Nanobody recognition of a CENP-V/GFA domain

The target is a CENP-V/GFA domain-containing protein from Chaetothyriales.

Target sequence: MPSGSCFCGNIKVEYTGDPAMTALCHCADCRKISGGLYSYNIVVPSSNFTVSDGTPKEISKTADSGKTIINGFCPECGTTLYRYGDSFGGKDGMRIIKAGILDDVGVINSNKPGVELFAPERVKWVASVDGAAQKEAM

Starting nanobody, numbered sequentially along the chain: EVQLVESGGGLVQAGGSLRLSCAASGSTDFSLLQRWYRQAPGKQRELVASITSGGSTEYVDSVKGRFTISRDNAENTLYLQMNSLKPEDTAVYYCWDLILDEDGDEYWGQGTQVTVSS

The predicted pose of the binder on its target:
């Protein structure tokens, strides 16, 4: 059962089953949320995702389309752990795990991204992932 | 635009079986999660079964062991095999598909009526 934690360790999450999708996202919001050049995402149904310790804080953003995006993060250290929102079936749909938080790098190595979202926004000196589908947007 | 069309509903006696189909048309390259919902008269729509793109399944307790969700990726079709049907299974059944695309992510079929007589 793959698990991860925030930087300070107060919040722990787990997921079960094979991911529905593994993705890099190159959009500006993902760069801001991660503090890196993209986000690395493992997407699972909400029923397969559990906050196993601690209480994350959630913050919402409304996109220009009117769709709501919610990020779950640790209020003590700021680590973003997961996202959900209207574009992913809402609260009862999917959880988008910011999978760099997973504790076992073996899980990360086994879940090479199958798709890169917002590929035209990739930072010019970052190479694409071999074999991943390249999408212009989401 | 993706369109979902259910078929296979009808009238059946208690203890009988039906197989529902949901054919998808349009671009479905990034289907993440598929579900069957049902709505009985005077009740809210409820989840019946779900299947991920990776094949993981989940069922509401009232249908476990009687219903099976499955998918044929080559035909782009979702199924619900319903066995040992009971009058309380009477509802309009809807297929649902969460497809990551630019037009929208949730798609619903128009529903197919299942009526189970005692």
């Amino acid at each position: 059962m793959p698990s991860g934690s925030c930087f300070c360790g107060n919040i722990k999450v787990e997921y079960t089953g094979d991911p529905a999708m593994t993705a890099l996202c190159h959009c500006a919001d993902c760069r801001k949320i991660s503090g890196g050049l993209y986000s690395y995402n493992i997407v699972v149904p909400s029923s397969n995702f559990t906050v196993s310790d601690g209480t994350p804080k959630e913050i919402s953003k409304t996109a220009d389309s009117g769709k709501t995006i919610i990020n779950g993060f640790c209020p003590e250290c700021g680590t973003t752990l997961y996202r959900y929102g209207d574009s992913f079936g809402g609260k009862d749909g999917m959880r988008i795990i910011k999978a760099g938080i997973l504790d076992d790098v073996g899980v990360i190595n086994s879940n090479k991204p199958g798709v890169e979202l917002f590929a035209p926004e990739r930072v010019k000196w970052v190479a694409s992932v071999d074999g991943a589908a390249q999408k212009e947007a989401m | 635009e993706v369109q979902l069309v259910e078929s296979g509903g009808g009238l059946v006696q208690a203890g009988g079986s039906l197989r529902l189909s949901c054919a998808a048309s349009g671009s479905t390259d990034f289907s993440l999660l598929q579900r069957w919902y049902r709505q009985a008269p005077g009740k809210q729509r409820e989840l019946v079964a779900s299947i991920t793109s990776g094949g993981s399944t989940e069922y509401v307790d009232s249908v476990k062991g009687r219903f099976t969700i499955s998918r044929d990726n080559a035909e782009n079709t979702l199924y619900l095999q319903m066995n040992s049907l009971k009058p309380e299974d009477t509802a309009v059944y809807y297929c649902w598909d969460l497809i990551l695309d630019e037009d929208g992510d949730e798609y619903w079929g128009q529903g197919t009526q299942v009526t189970v007589s005692s």

All structures and effects on binding described here are estimates from computation, not measurements.

The first step changes Asp101Gly in the binder's CDR3. All told, the variant is predicted to bind about as well as the template, which is the best design so far, here the starting nanobody. Aspartate only grazes target Met138, as does glycine, so the side chain seems to contribute little. Binder Ser56 gains a hydrogen bond to the backbone of target Asp18, without evident benefit. The template stays.

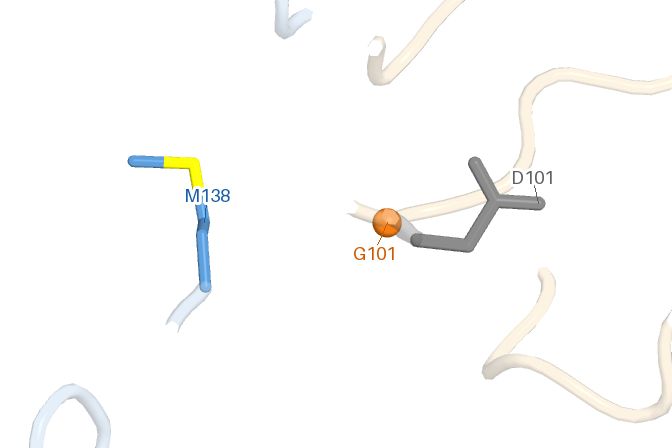
Asp101Gly near target Met138, with the old side chain in gray, the new in orange and target residues in blue. These views use one predicted model apiece and draw its polar contacts as dashes; the description keeps to bonds found in a majority of the models.

Arg35Leu + Ser53Lys, in CDR1 and CDR2, brings a large predicted regression and is discarded. In the template, Arg35 and Ser53 hydrogen-bond to the backbone of target Asp92 and Ala20, respectively. Leucine's side chain cannot make such a bond, and lysine is much longer than serine. The variant has no reliable pose, and either change could be responsible.

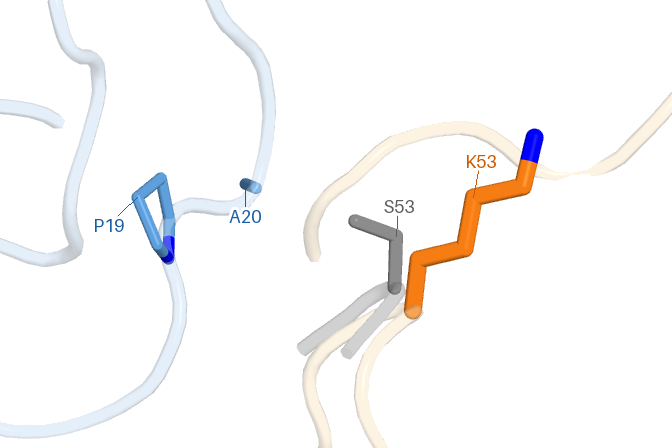
Ser53Lys near target Pro19 and Ala20, with the variant laid onto the earlier design's pose.

For Ser56Glu + Leu100Pro, in CDR2 and CDR3, the predicted strength of binding persists, and the template stands. Where serine skims the surface, glutamate rests against target Gly17 and hydrogen-bonds to the backbone of Asp18, but also brings like charges together. Proline keeps leucine's contacts with target Phe88 and Met138 while giving up Met21 and Leu117. Gains and losses may cancel.

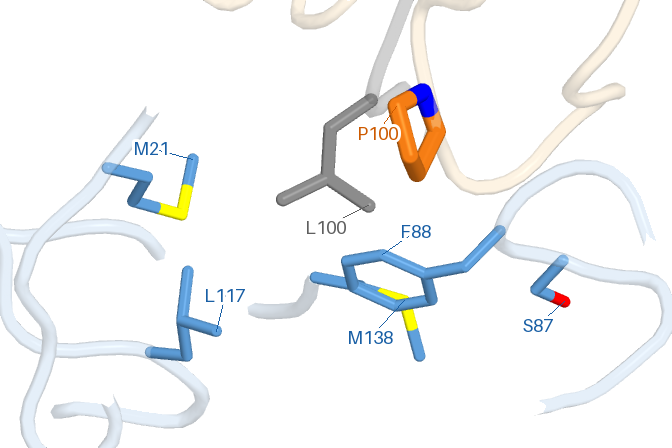
Leu100Pro among target Met21, Ser87, Phe88, Leu117 and Met138.

If the binder acquires Leu100Asn + Glu106Gly in CDR3, the complex is expected to be far less stable, so neither is kept. No dependable pose emerges. Leu100 lies among hydrophobic target side chains, which plausibly accept nonpolar proline more readily than a polar amide. Glu106 only brushes target Gly89, though glycine there might loosen the loop.

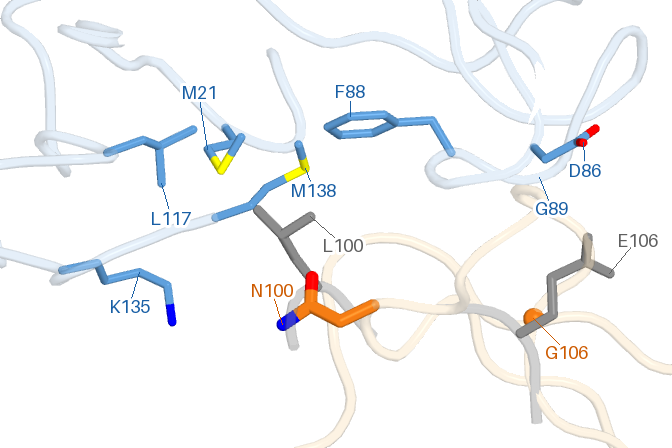
Leu100Asn + Glu106Gly near target Met21, Phe88, Gly89 and Met138, with the variant laid onto the earlier design's pose.

Taken as a pair, Leu32Ser + Leu98Ile, in CDR1 and CDR3, appears strongly to disfavor binding in the prediction and is dropped. Both leucines sit against target Phe88 and Met94, with Leu32 also reaching Met21 and Leu98 reaching Gly89. Serine removes nonpolar bulk from this cluster, while isoleucine only reshapes it. Serine is thus the likelier cause, but the pair is not separated and its pose is uncertain.

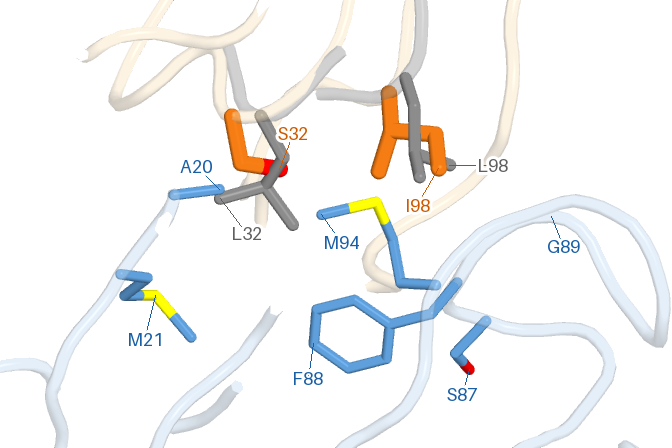
Leu32Ser + Leu98Ile beside target Met21, Phe88, Gly89 and Met94.

Overall, Glu58Asp + Asp105Glu, in CDR2 and CDR3, is predicted to bind much as the template does and is not adopted. The shorter acid at 58 loses the hydrogen bond to target Ser47. The longer acid at 105 keeps the salt bridge to target Lys67 but leaves Ser87. That charge pair seems to tolerate either length.

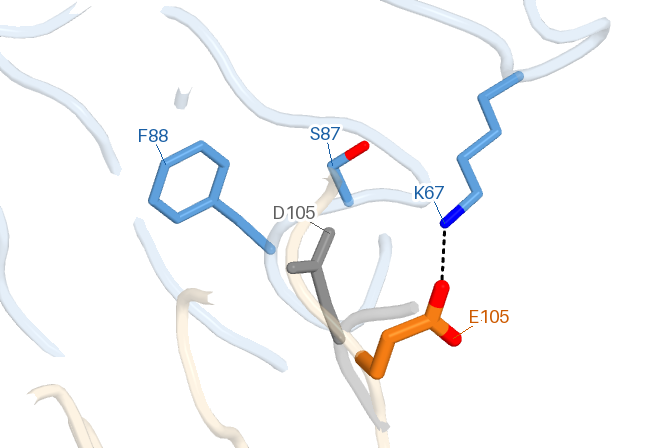
Asp105Glu with target Lys67, Ser87 and Phe88.

Gly104Ala, in CDR3, is a predicted improvement and becomes the template. Glycine scarcely meets target Lys67, whereas alanine nestles against target Phe88 and forms a backbone-to-backbone hydrogen bond with it. The methyl group adds nonpolar surface and may restrict the loop to a useful conformation.

Other contacts shift too. Binder Leu100 and Asp101 engage target Lys135, the latter by a backbone hydrogen bond, and Asp103 forms a salt bridge with target Lys67. Meanwhile, binder Phe30, Leu32 and Leu100 lose contact with target Lys135, Met94 and Phe88, respectively.

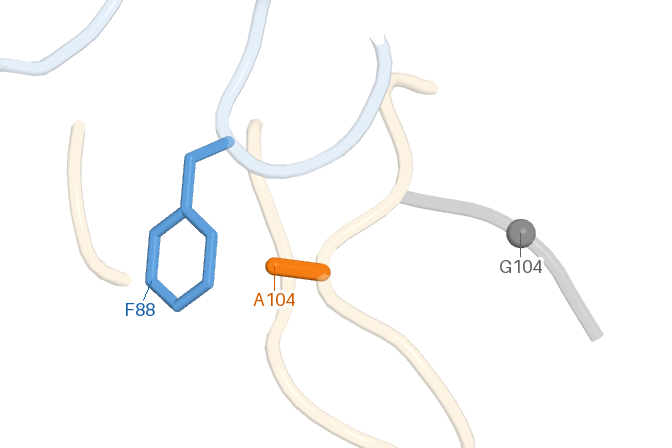
Gly104Ala beside target Phe88, with the old binder laid onto the new pose.

With Asp29Glu + Glu58Leu, in CDR1 and CDR2, computed binding holds roughly level, leaving the template in place. Neither acid at 29 makes lasting contact with the target. Leucine at 58 cannot hydrogen-bond to target Ser47, which again suggests that this bond matters little.

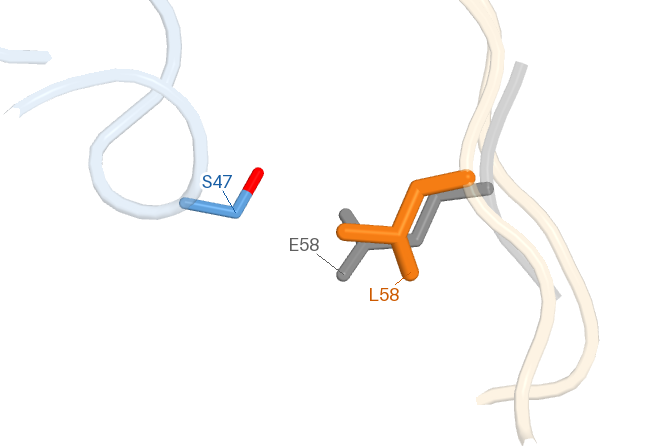
Glu58Leu beside target Ser47.

Given Phe30Trp + Leu32Ala in CDR1, the modelled complex is much less stable, and the pair is set aside. In the template, Phe30 leans on target Met21, and Leu32 on Ala20, Met21 and Phe88. The variant finds no convincing pose. Tryptophan may crowd the site, but the parallel with serine at 32 points toward lost hydrophobic bulk.

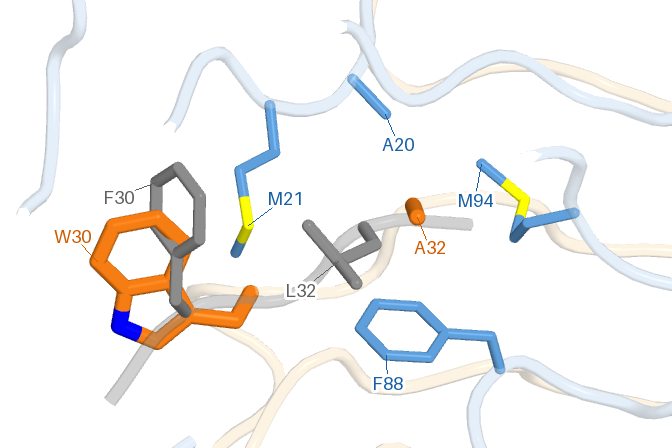
Phe30Trp + Leu32Ala near target Ala20, Met21, Phe88 and Met94.

Together, Leu32Phe + Ser56Gly appears to disfavor predicted binding and is not retained. Phenylalanine keeps target Met21 and Phe88 and reaches Val43 and Met94, but leaves Ala20. Glycine gives up serine's faint contact with target Gly17 and Asp18. Although binder Asp103 settles against target Lys67, the hydrogen bonds from binder Ser53 to Ala20 and from Asp101 to Lys135 disappear.

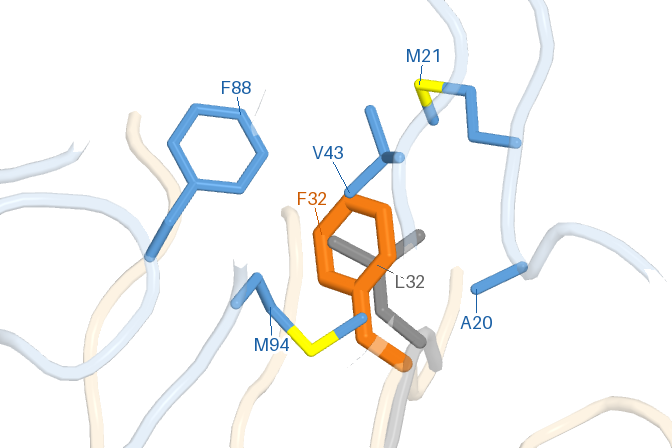
Leu32Phe among target Ala20, Met21, Val43, Phe88 and Met94.

On balance, Leu32Phe + Ser56Gln is predicted to bind more weakly than the template, which remains. Glutamine adds a hydrogen bond to target Asn48, yet phenylalanine makes the same contacts as in the previous step, and the same hydrogen bonds vanish. The shared change is the probable cause: the larger ring may nudge neighboring loops out of position.

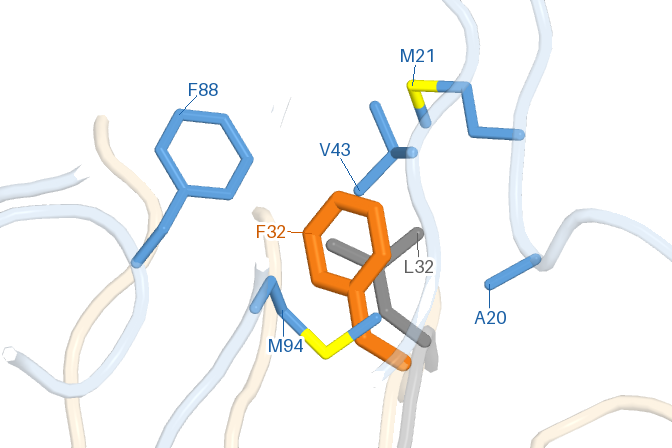
Leu32Phe, from the variant that also carries Ser56Gln, among target Ala20, Met21, Val43, Phe88 and Met94.

Gly54Thr + Ile99Val, in CDR2 and CDR3, marks a predicted advance and is carried forward. Threonine lies against target Asp18, where glycine had no steady contact, while neither residue at 99 engages the target. Binder Leu100 regains target Phe88 and Asp103 rests on target Lys67, though Leu32 leaves Ala20 and Asp101 loses its bond to Lys135. The threonine contact may help, but so might an indirect effect of valine on CDR3.

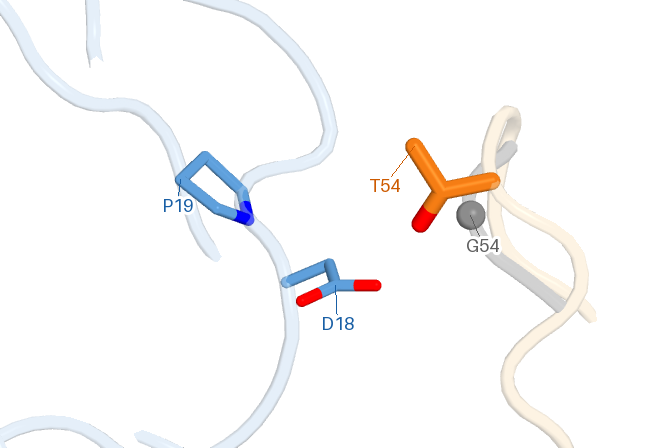
Gly54Thr beside target Asp18 and Pro19.

For Leu98Val + Glu106Ala in CDR3, the predicted strength of binding grows, making this the template. Valine keeps target Phe88 but releases Gly89 and Met94, and alanine, like glutamate, only skirts Gly89. Binder Leu32 now meets target Met94, Leu33 meets Pro45 and Trp96 meets Gly89, while Asp103 loses its salt bridge to Lys67 and a hydrogen bond to Ser87. Smaller side chains may let their neighbors settle closer, though neither change can be credited alone.

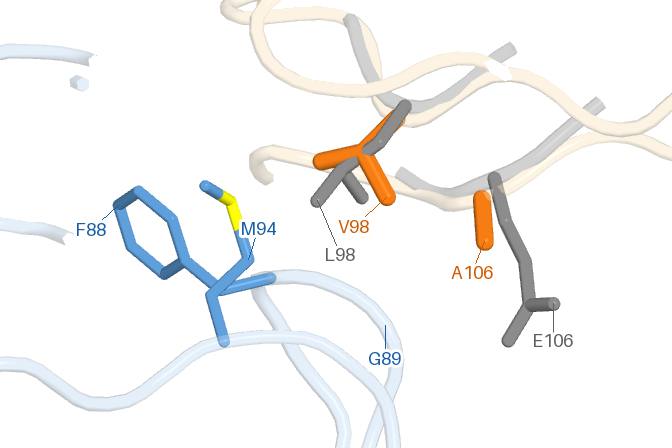
Leu98Val + Glu106Ala near target Phe88, Gly89 and Met94.

With Glu58Leu alone, the complex is expected to be about as stable as before, and the template keeps its glutamate. The hydrogen bond to target Ser47 again gives way to a glancing contact. This isolated change supports the view that the bond is dispensable.

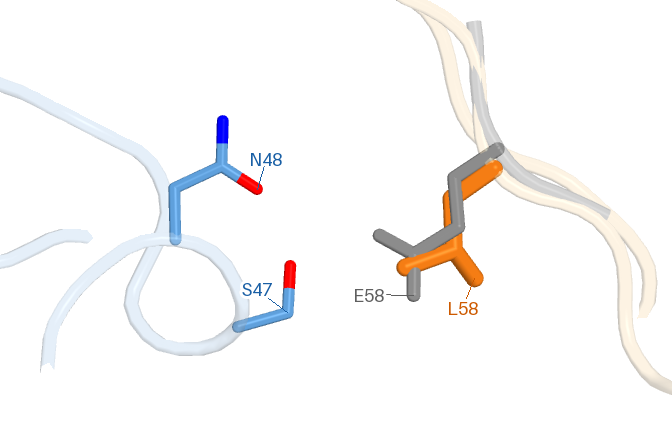
Glu58Leu near target Ser47 and Asn48.

In combination, Val98Tyr + Glu102Leu in CDR3 appears to weaken predicted binding sharply and is rejected. No trustworthy pose results. Val98 adjoins target Phe88, where tyrosine may be too large to fit. Glu102 only fringes target Ala137 and Met138, but a cost from replacing it cannot be excluded.

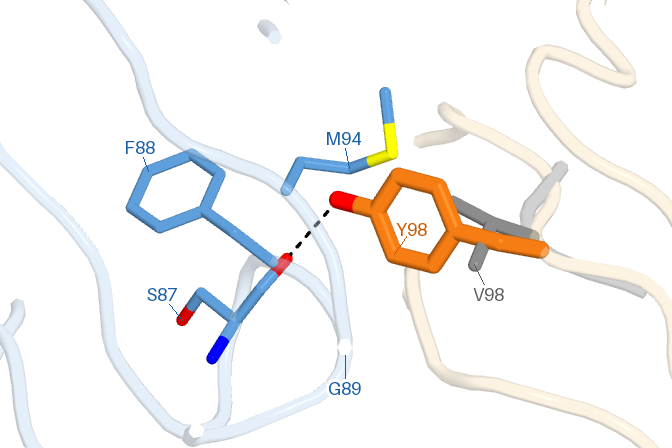
Val98Tyr near target Ser87, Phe88, Gly89 and Met94.

The best design carries Gly54Thr + Leu98Val + Ile99Val + Gly104Ala + Glu106Ala. It is predicted to bind far better than the starting nanobody, with a confidently modelled interface.

Final sequence: EVQLVESGGGLVQAGGSLRLSCAASGSTDFSLLQRWYRQAPGKQRELVASITSTGSTEYVDSVKGRFTISRDNAENTLYLQMNSLKPEDTAVYYCWDVVLDEDADAYWGQGTQVTVSS

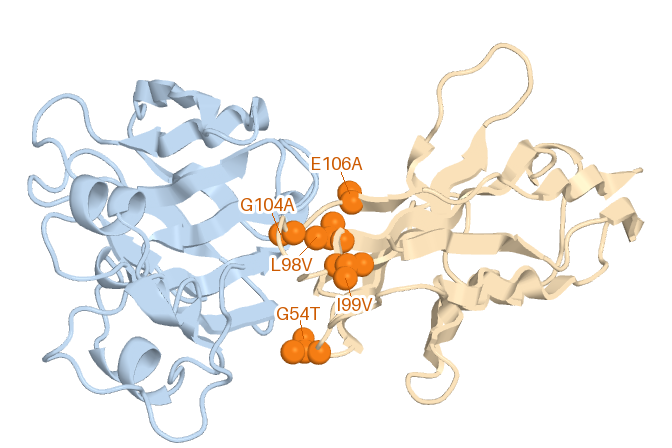
The whole final complex, with the target in pale blue, the binder in pale orange and side chains that differ from the start as orange spheres.

The predictions favor modestly sized nonpolar side chains around target Met21, Phe88 and Met94. The binder supplies these through leucine at 32, 33 and 100, valine at 98 and alanine at 104, the only gain traced to a single change. Around this core, the favored design keeps an acid at 105 for target Lys67, Arg35 and Ser53 for hydrogen bonds to the target backbone, and threonine at 54 near target Asp18. Binder positions 29, 56, 58 and 101 appear tolerant.

The predictions argue against shrinking or enlarging Leu32, placing a polar residue at 100 or an aromatic ring at 98, and replacing Arg35 and Ser53 together, although each warning comes from paired changes. Close fit around target Phe88 appears to matter more than additional polar contacts at the rim.